Biochemist: How does a small helical protein grip a patch of loops where aromatic rings lie among polar and charged side chains? It has to cover the rings without leaving polar groups stranded away from water. Our target is a probable acetyltransferase of phosphonate metabolism from Thermus thermophilus, and our binder has 65 residues.

Target sequence: MPWPDPIVAPTARVRGSQLARYTCVGEESVLEESVLGDYSYVMERCFLQNAHLGRFVSVAAHVCLGAPEHPLDRPSTHHFTYRSAQYGLGEDGKAFFHWRGLQKVEVDHDVWIGHGAVVLAGVRIGRGAVVGAGSVVTRDVPPYRASGPTSPPWSTSSW

Starting binder: SKERLIAEIMHRYMEAANKQGLPPQPKFVFSVLEKMSEEELREALKIARNPRKLEAFVKKWRREN

Predicted complex (target, then binder):
């Protein structure tokens, strides 16, 4: 049902997640165990795992929220569709990977996350921050600051 | 309805801003749109896929109202 109910694209996969009013999830995006506050938008081809977004959060295309800190030993060229399966690699089916993958990513209100950014599990992004396109965010981002290789202007609350 | 117009404007704006790599101002834009008349919202809808034009339109409206 359209507004105020969430708009979830036909190819998106949403499991165990809570979507508030006026939210949108774009084509081919995967949301698992995640929360979107009012007016938060997730564009196409994103992967969100245990990501808790506040209100008015904008997630551009090809963003990964909740990535494990540990990359695969043998990355594949056909990789993007199999990221969730990759979390279980290793000898013990690995409690460490499951624990890291379950760590929450917190994205506070009015945050913009630029195209292609990767935010590791356990990271907290403060209100009004801008995460630059293509960034790999490994530590918490304070409010009203850019993170990553570019610093686009803040224009929401600080606008 | 006004709510439906606002939601469609916001959707077009957010999609376009993100595709162009422009940081959107969703809270600000929404706060001004909800004060507009239905006629004004229909004008905003025509330009909603151009984030810079929509933001300029909204800023002008706020200054004048």
């Amino acid at each position: 049902m359209p507004w105020p109910d969430p708009i979830v694209a036909p190819t998106a996969r949403v499991r165990g997640s809570q979507l508030a009013r006026y939210t949108c999830v774009g084509e081919e995006s995967v949301l698992e165990e995640s929360v979107l506050g009012d007016y938060s938008y997730v564009m196409e081809r994103c992967f969100l795992q245990n990501a808790h977004l506040g209100r008015f959060v904008s997630v551009a295309a090809h963003v990964c929220l909740g990535a494990p800190e540990h990359p695969l030993d043998r990355p594949s060229t056909h990789h993007f569709t199999y990221r969730s399966a990759q979390y279980g690699l290793g000898e013990d089916g690995k409690a460490f990977f499951h624990w890291r993958g379950l760590q929450k990513v917190e994205v506070d209100h009015d945050v913009w996350i630029g195209h292609g950014a990767v935010v590791l599990a356990g990271v907290r992004i403060g209100r009004g921050a801008v995460v630059g396109a293509g960034s790999v965010v490994t530590r918490d981002v304070p409010p009203y600051r850019a993170s990553g290789p570019t610093s686009p202007p803040w224009s929401t609350s600080s606008w | 309805s006004k709510e439906r117009l606002i939601a469609e404007i916001m959707h077009r704006y957010m999609e376009a801003a993100n595709k162009q790599g422009l940081p959107p101002q969703p809270k600000f834009v929404f706060s001004v749109l909800e004060k507009m008349s239905e006629e004004e919202l229909r004008e905003a809808l025509k330009i909603a896929r151009n984030p810079r034009k929509l933001e300029a339109f909204v800023k002008k409206w706020r200054r004048e109202n």

Structural biologist: Every structure and effect here is computed, by predicting the complex and assessing its interface, and none is measured. Each variant is built on and compared with the reference, meaning the best design so far.

Biochemist: What does Glu15Arg/Gln25Leu do to the starting binder?

Structural biologist: Glu15, in helix 1, grazes target Met43, while the loop residue Gln25 has no regular partner. The variant is predicted to bind more weakly. Its placement on the target is uncertain, so contacts cannot tell us why.

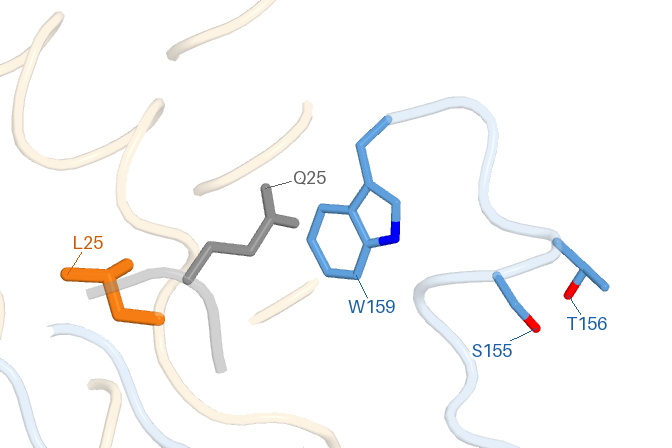
Gln25Leu near target Ser155, Thr156 and Trp159, with the old side chain gray, the new one orange and target residues blue. In every panel, a dashed line is a polar contact in that particular model; the text counts only contacts that most of the models share.

Biochemist: And Ala7Arg?

Structural biologist: Ala7, in helix 1, rests against target Trp3 and Tyr22. Predicted affinity decreases. No reliable pose emerges, but a long, charged side chain may fit poorly where a methyl group met two rings.

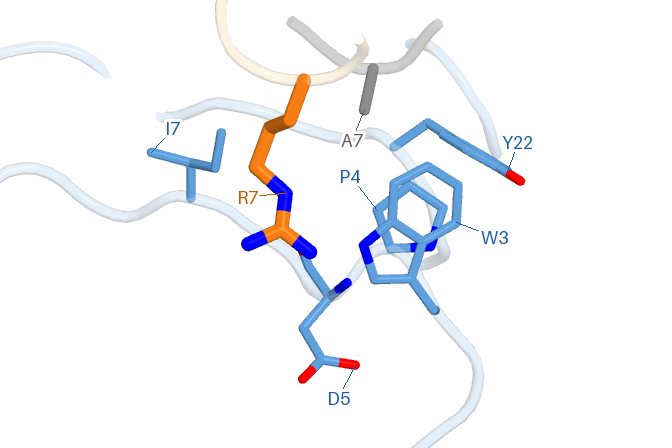
Ala7Arg with target Trp3, Ile7 and Tyr22.

Biochemist: What about reversing a charge with Lys27Glu?

Structural biologist: Lys27, in helix 2, lies against target Phe56 and forms a salt bridge with target Asp110. This variant is predicted to bind far more tightly and becomes the reference. Glu27 still touches both residues but now pairs with target Arg127. The binder shifts, and its His11 loses a backbone hydrogen bond to target Tyr41. The new pairing and position apparently outweigh both that loss and the like charge of Asp110.

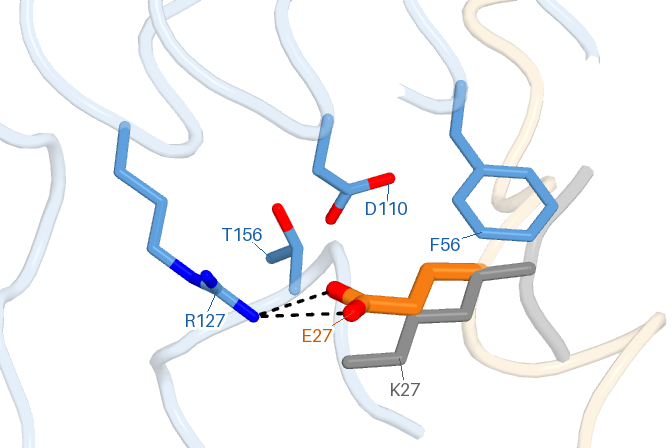
Lys27Glu with target Phe56, Asp110 and Arg127.

Biochemist: How does Lys19Arg fare?

Structural biologist: In the current reference, Lys19 of helix 1 leans on target Met43. Predicted affinity increases greatly, and the edit is carried forward. Arg19 keeps that contact and forms a salt bridge with target Glu44, as lysine did in the starting pose. Its longer reach and broad guanidinium group probably make that pairing easier.

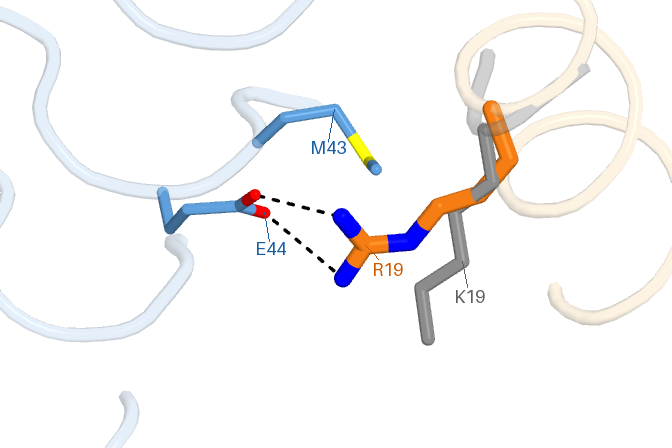
Lys19Arg beside target Met43 and Glu44.

Biochemist: What happens with Ile6Lys/Glu27Gln?

Structural biologist: Ile6 only brushes target Tyr39, while Glu27 contacts target Phe56, Asp110 and Arg127. The variant is predicted to bind much more weakly. Lys6 finds no lasting partner. Gln27 retains the packing and a backbone hydrogen bond to Asp110, but loses the Arg127 salt bridge. That loss is a likely cause, though Lys6 may contribute.

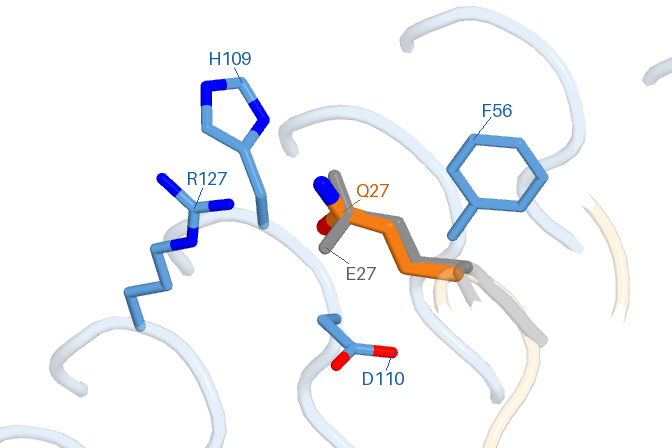
Glu27Gln with target Phe56, Asp110 and Arg127.

Biochemist: And Asn18Trp?

Structural biologist: Asn18, in helix 1, nestles against target Met43 and Ala60 and hydrogen-bonds to target Ser58 and Trp112. Predicted affinity decreases sharply. There is no dependable pose to inspect, but an indole is plausibly too bulky for this spot.

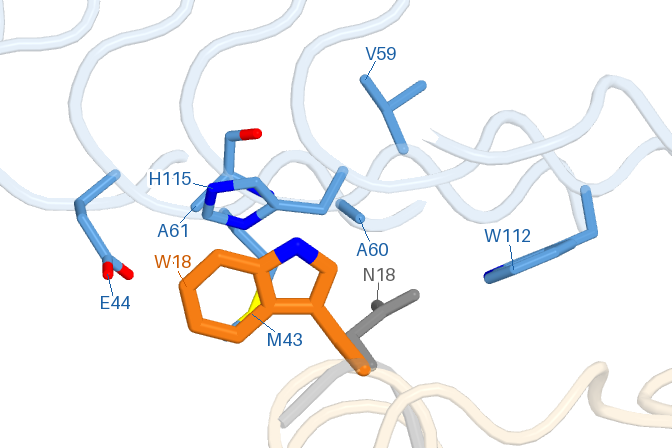
Asn18Trp laid onto the earlier design's pose, among target Met43, Ala60 and Trp112.

Biochemist: What comes of Glu3Trp/Met10Arg?

Structural biologist: In helix 1, Glu3 skims target Tyr22, and Met10 sits against target Tyr39 and Phe56. This pair is predicted to bind far more weakly. The binder's new tryptophan meets the target's Trp3, while Arg10 contacts target Trp3 and Tyr41 and hydrogen-bonds to the Tyr22 backbone. The pose shifts, bringing binder Ile6 onto target Trp3 and pulling binder Ala7 off both its partners. The new contacts seem a poor trade for the old packing, though neither edit can be blamed alone.

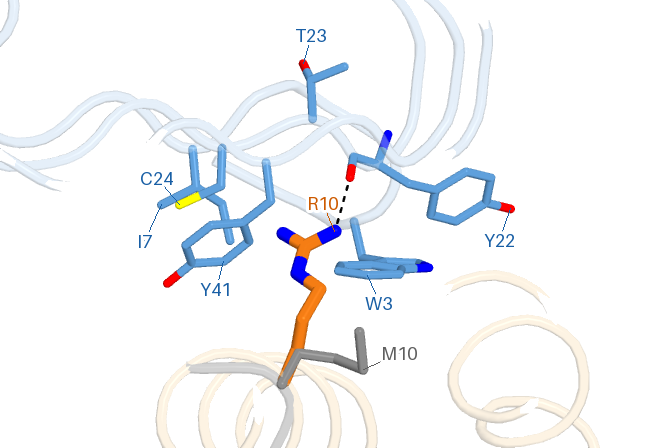
Met10Arg with target Trp3, Tyr22 and Tyr41, the old binder laid onto the new pose.

Biochemist: How about Ala7Pro/Met14Gln?

Structural biologist: Ala7 touches target Trp3 and Tyr22, and Met14, farther along helix 1, touches target Tyr41 and Ser58. Predicted affinity increases, so both edits enter the reference. Pro7 meets the same two rings. Gln14 stays against Tyr41 and hydrogen-bonds to Ser58 and the backbone of target Tyr39, while binder Asn18 gives up its bond to Ser58. An amide may satisfy these polar groups better than methionine can, but this variant alone cannot separate the edits.

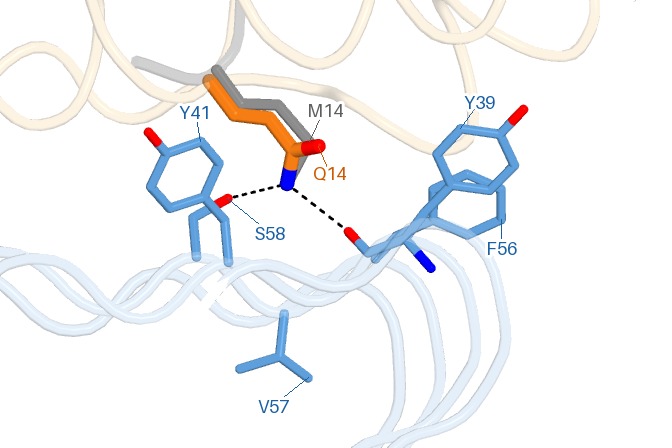
Met14Gln with target Tyr39, Tyr41 and Ser58.

Biochemist: What does Asn18Asp/Ser31Asn do?

Structural biologist: Asn18 now contacts target Met43, Ala60 and Trp112, and Ser31, in helix 2, has no consistent partner. Predicted affinity decreases steeply. Asp18 keeps the same contacts, Asn31 makes no steady ones, and binder Pro7 gains target Tyr39, so the contacts don't explain it. One possibility is the cost of partly burying a negative charge at position 18.

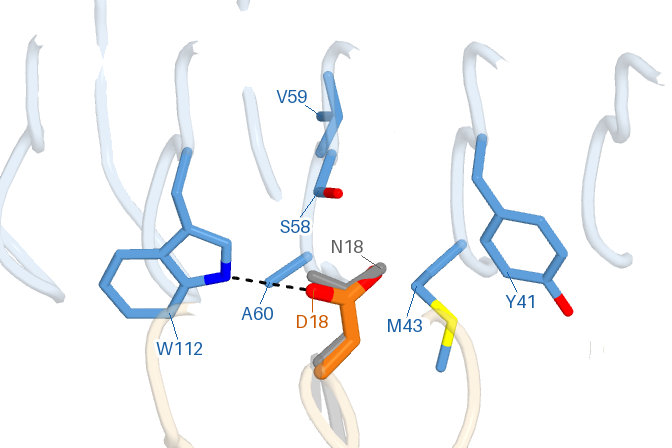
Asn18Asp among target Met43, Ala60 and Trp112.

Biochemist: And Phe30Ser?

Structural biologist: Phe30, in helix 2, presses against target Tyr39 and Phe56. The variant is predicted to bind much more weakly. Serine hardly reaches Phe56, and binder Met10 loses that ring too. The phenylalanine probably holds together a hydrophobic cluster involving both binder helices.

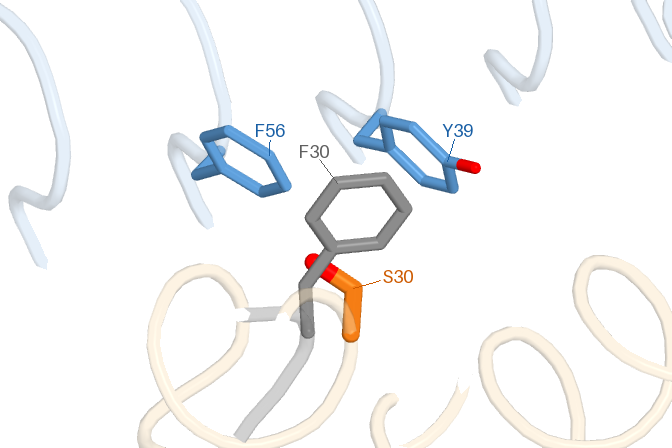
Phe30Ser facing target Tyr39 and Phe56.

Biochemist: What about Arg4Leu?

Structural biologist: Arg4, early in helix 1, makes glancing contact with target Trp3. Predicted affinity is essentially unchanged, and the reference stays. Leucine touches the ring just as lightly, presumably too little for its hydrophobicity to matter.

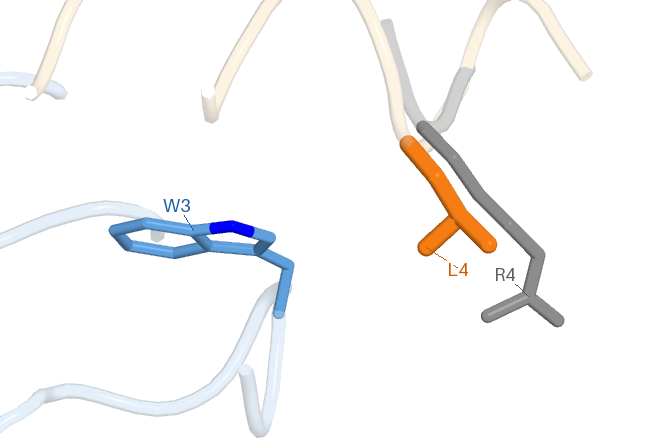
Arg4Leu near target Trp3.

Biochemist: What if Pro7Ala restores the original residue?

Structural biologist: Pro7 lies on target Trp3 and Tyr22. The variant is predicted to bind about as tightly, so proline remains in the reference. Alanine touches both rings too. With proline apparently dispensable, Gln14 probably accounts for the gain when the two arrived together.

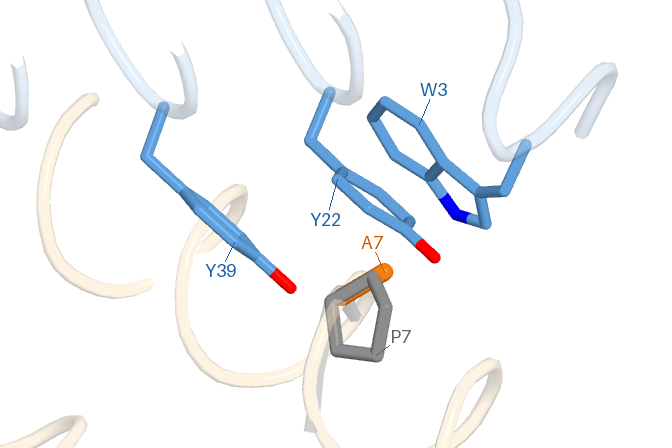
Pro7Ala with target Trp3, Tyr22 and Tyr39.

Biochemist: How does Glu15Ile/Asn18Leu turn out?

Structural biologist: Glu15 now rests on target Tyr41 and Met43, while Asn18 touches target Met43 and Ala60 and hydrogen-bonds to target Trp112. Predicted affinity holds about level, and neither edit is kept. Ile15 has the same partners, and Leu18 fits against target Met43, Ser58 and Ala60 without the Trp112 bond. Binder His11 gains a hydrogen bond to Tyr41, but binder Gln14 loses its bond to Ser58, and binder Pro23 leaves target Val130. These changes may cancel out.

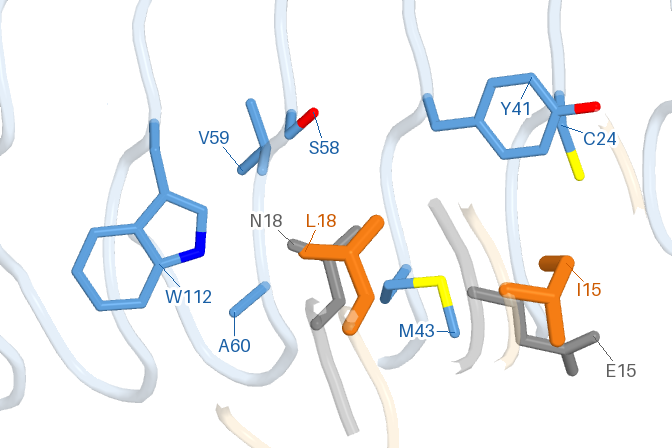
Glu15Ile/Asn18Leu with target Tyr41, Met43, Ser58, Ala60 and Trp112.

Biochemist: And Ile6Leu?

Structural biologist: Ile6 just reaches target Tyr39. Predicted affinity scarcely moves, leaving the reference in place. Leu6 is equally peripheral. Binder Pro7 picks up Tyr39 and binder His11 picks up target Cys24, apparently to little effect.

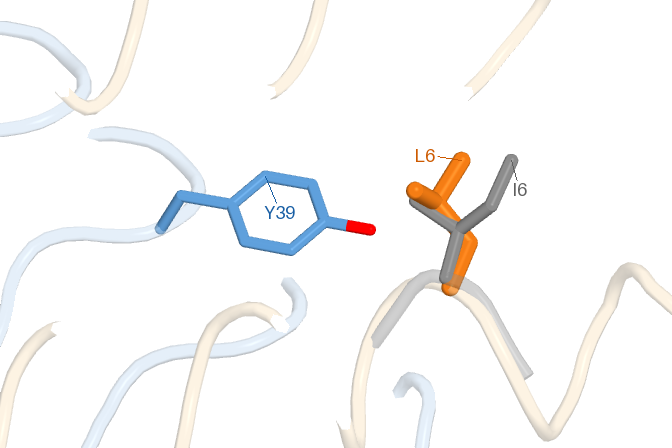
Ile6Leu near target Tyr39.

Biochemist: What happens with Glu15Trp/Phe28Met?

Structural biologist: Glu15 contacts target Tyr41 and Met43, and Phe28, in helix 2, lies against target Pro149. The variant is predicted to bind more weakly. Trp15 adds no partners, Met28 fails to hold Pro149, and binder Pro23 loses target Val130. Lost packing of ring against proline could be responsible, as could the bulk at position 15.

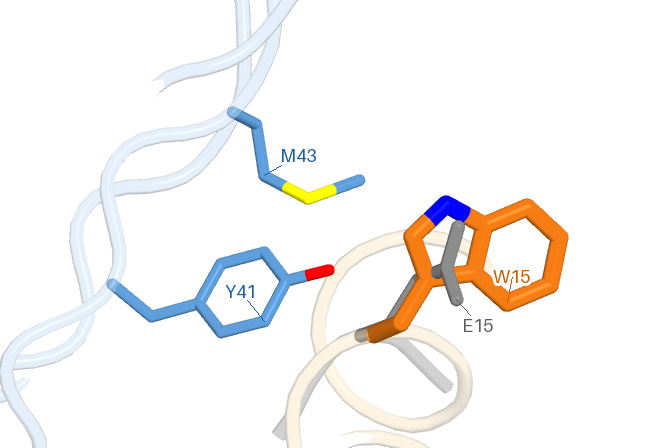
Glu15Trp beside target Tyr41 and Met43.

Biochemist: What about Lys59Leu?

Structural biologist: Lys59, in helix 4, makes no sustained contact with the target. Predicted affinity is much the same, and lysine stays. Leucine finds no partner either, suggesting that this position lies outside the interface.

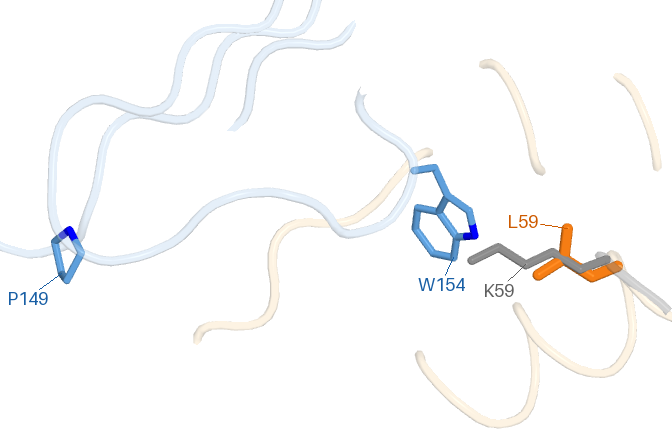
Lys59Leu with target Pro149 and Trp154.

Biochemist: And Arg4Ile?

Structural biologist: Arg4 still only grazes target Trp3. This variant is predicted to bind about as tightly as the reference and is not adopted. Isoleucine, like leucine, merely brushes the ring, consistent with a tolerant position at the rim.

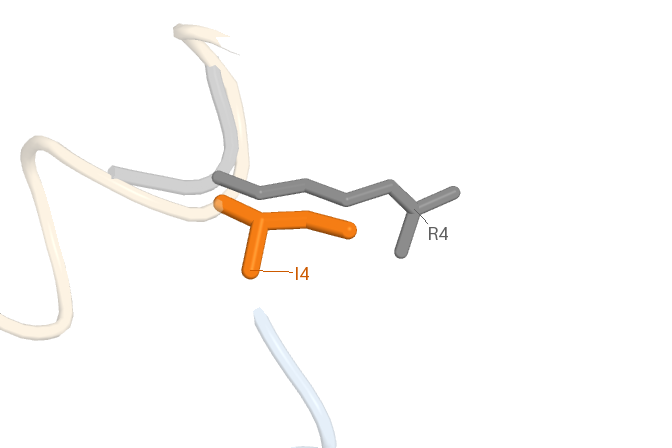
Arg4Ile, with no target residue close enough to be drawn.

Biochemist: Which design is best overall?

Structural biologist: The one carrying Ala7Pro/Met14Gln/Lys19Arg/Lys27Glu. It is predicted to bind far more tightly than the starting binder, and its interface is modelled with confidence.

Final binder: SKERLIPEIMHRYQEAANRQGLPPQPEFVFSVLEKMSEEELREALKIARNPRKLEAFVKKWRREN

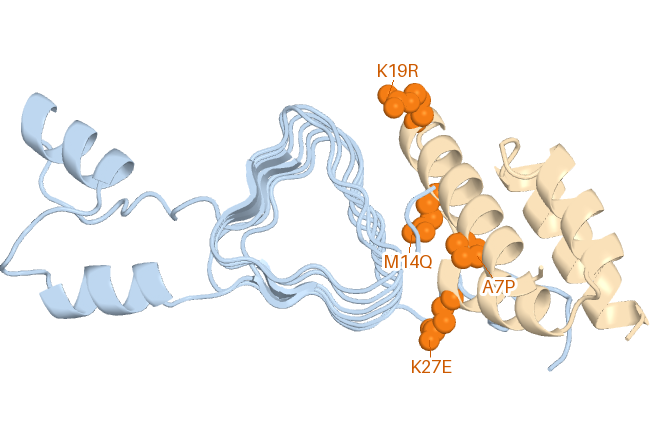
The whole final complex, with the target pale blue, the binder pale orange and side chains that differ from the start as orange spheres.

Biochemist: So what does this target want from a binder?

Structural biologist: The predictions favor hydrophobic packing supported by well-placed charges. The clearest gains come from glutamate at binder position 27, paired with target Arg127, and arginine at 19, paired with target Glu44. At 14 they favor glutamine, whose amide reaches target Ser58 and the Tyr39 backbone.

For packing, they favor binder Phe30, probably together with Met10, against target Tyr39 and Phe56, and a compact alanine or proline at 7 against target Trp3 and Tyr22. Binder position 18 seems to suit a neutral, medium-sized side chain such as asparagine or leucine. The binder's Pro23 and Pro24 cover target Trp112, and its Phe28 covers target Pro149, though no variant isolates their contributions. Binder positions 4 and 59 tolerate the hydrophobic replacements tried, without benefit.

The predictions argue against arginine at 7, tryptophan at 18 and serine at 30. With less certainty, because the edits come in pairs, they also argue against adding a charge at 10 or 18 and removing the one at 27.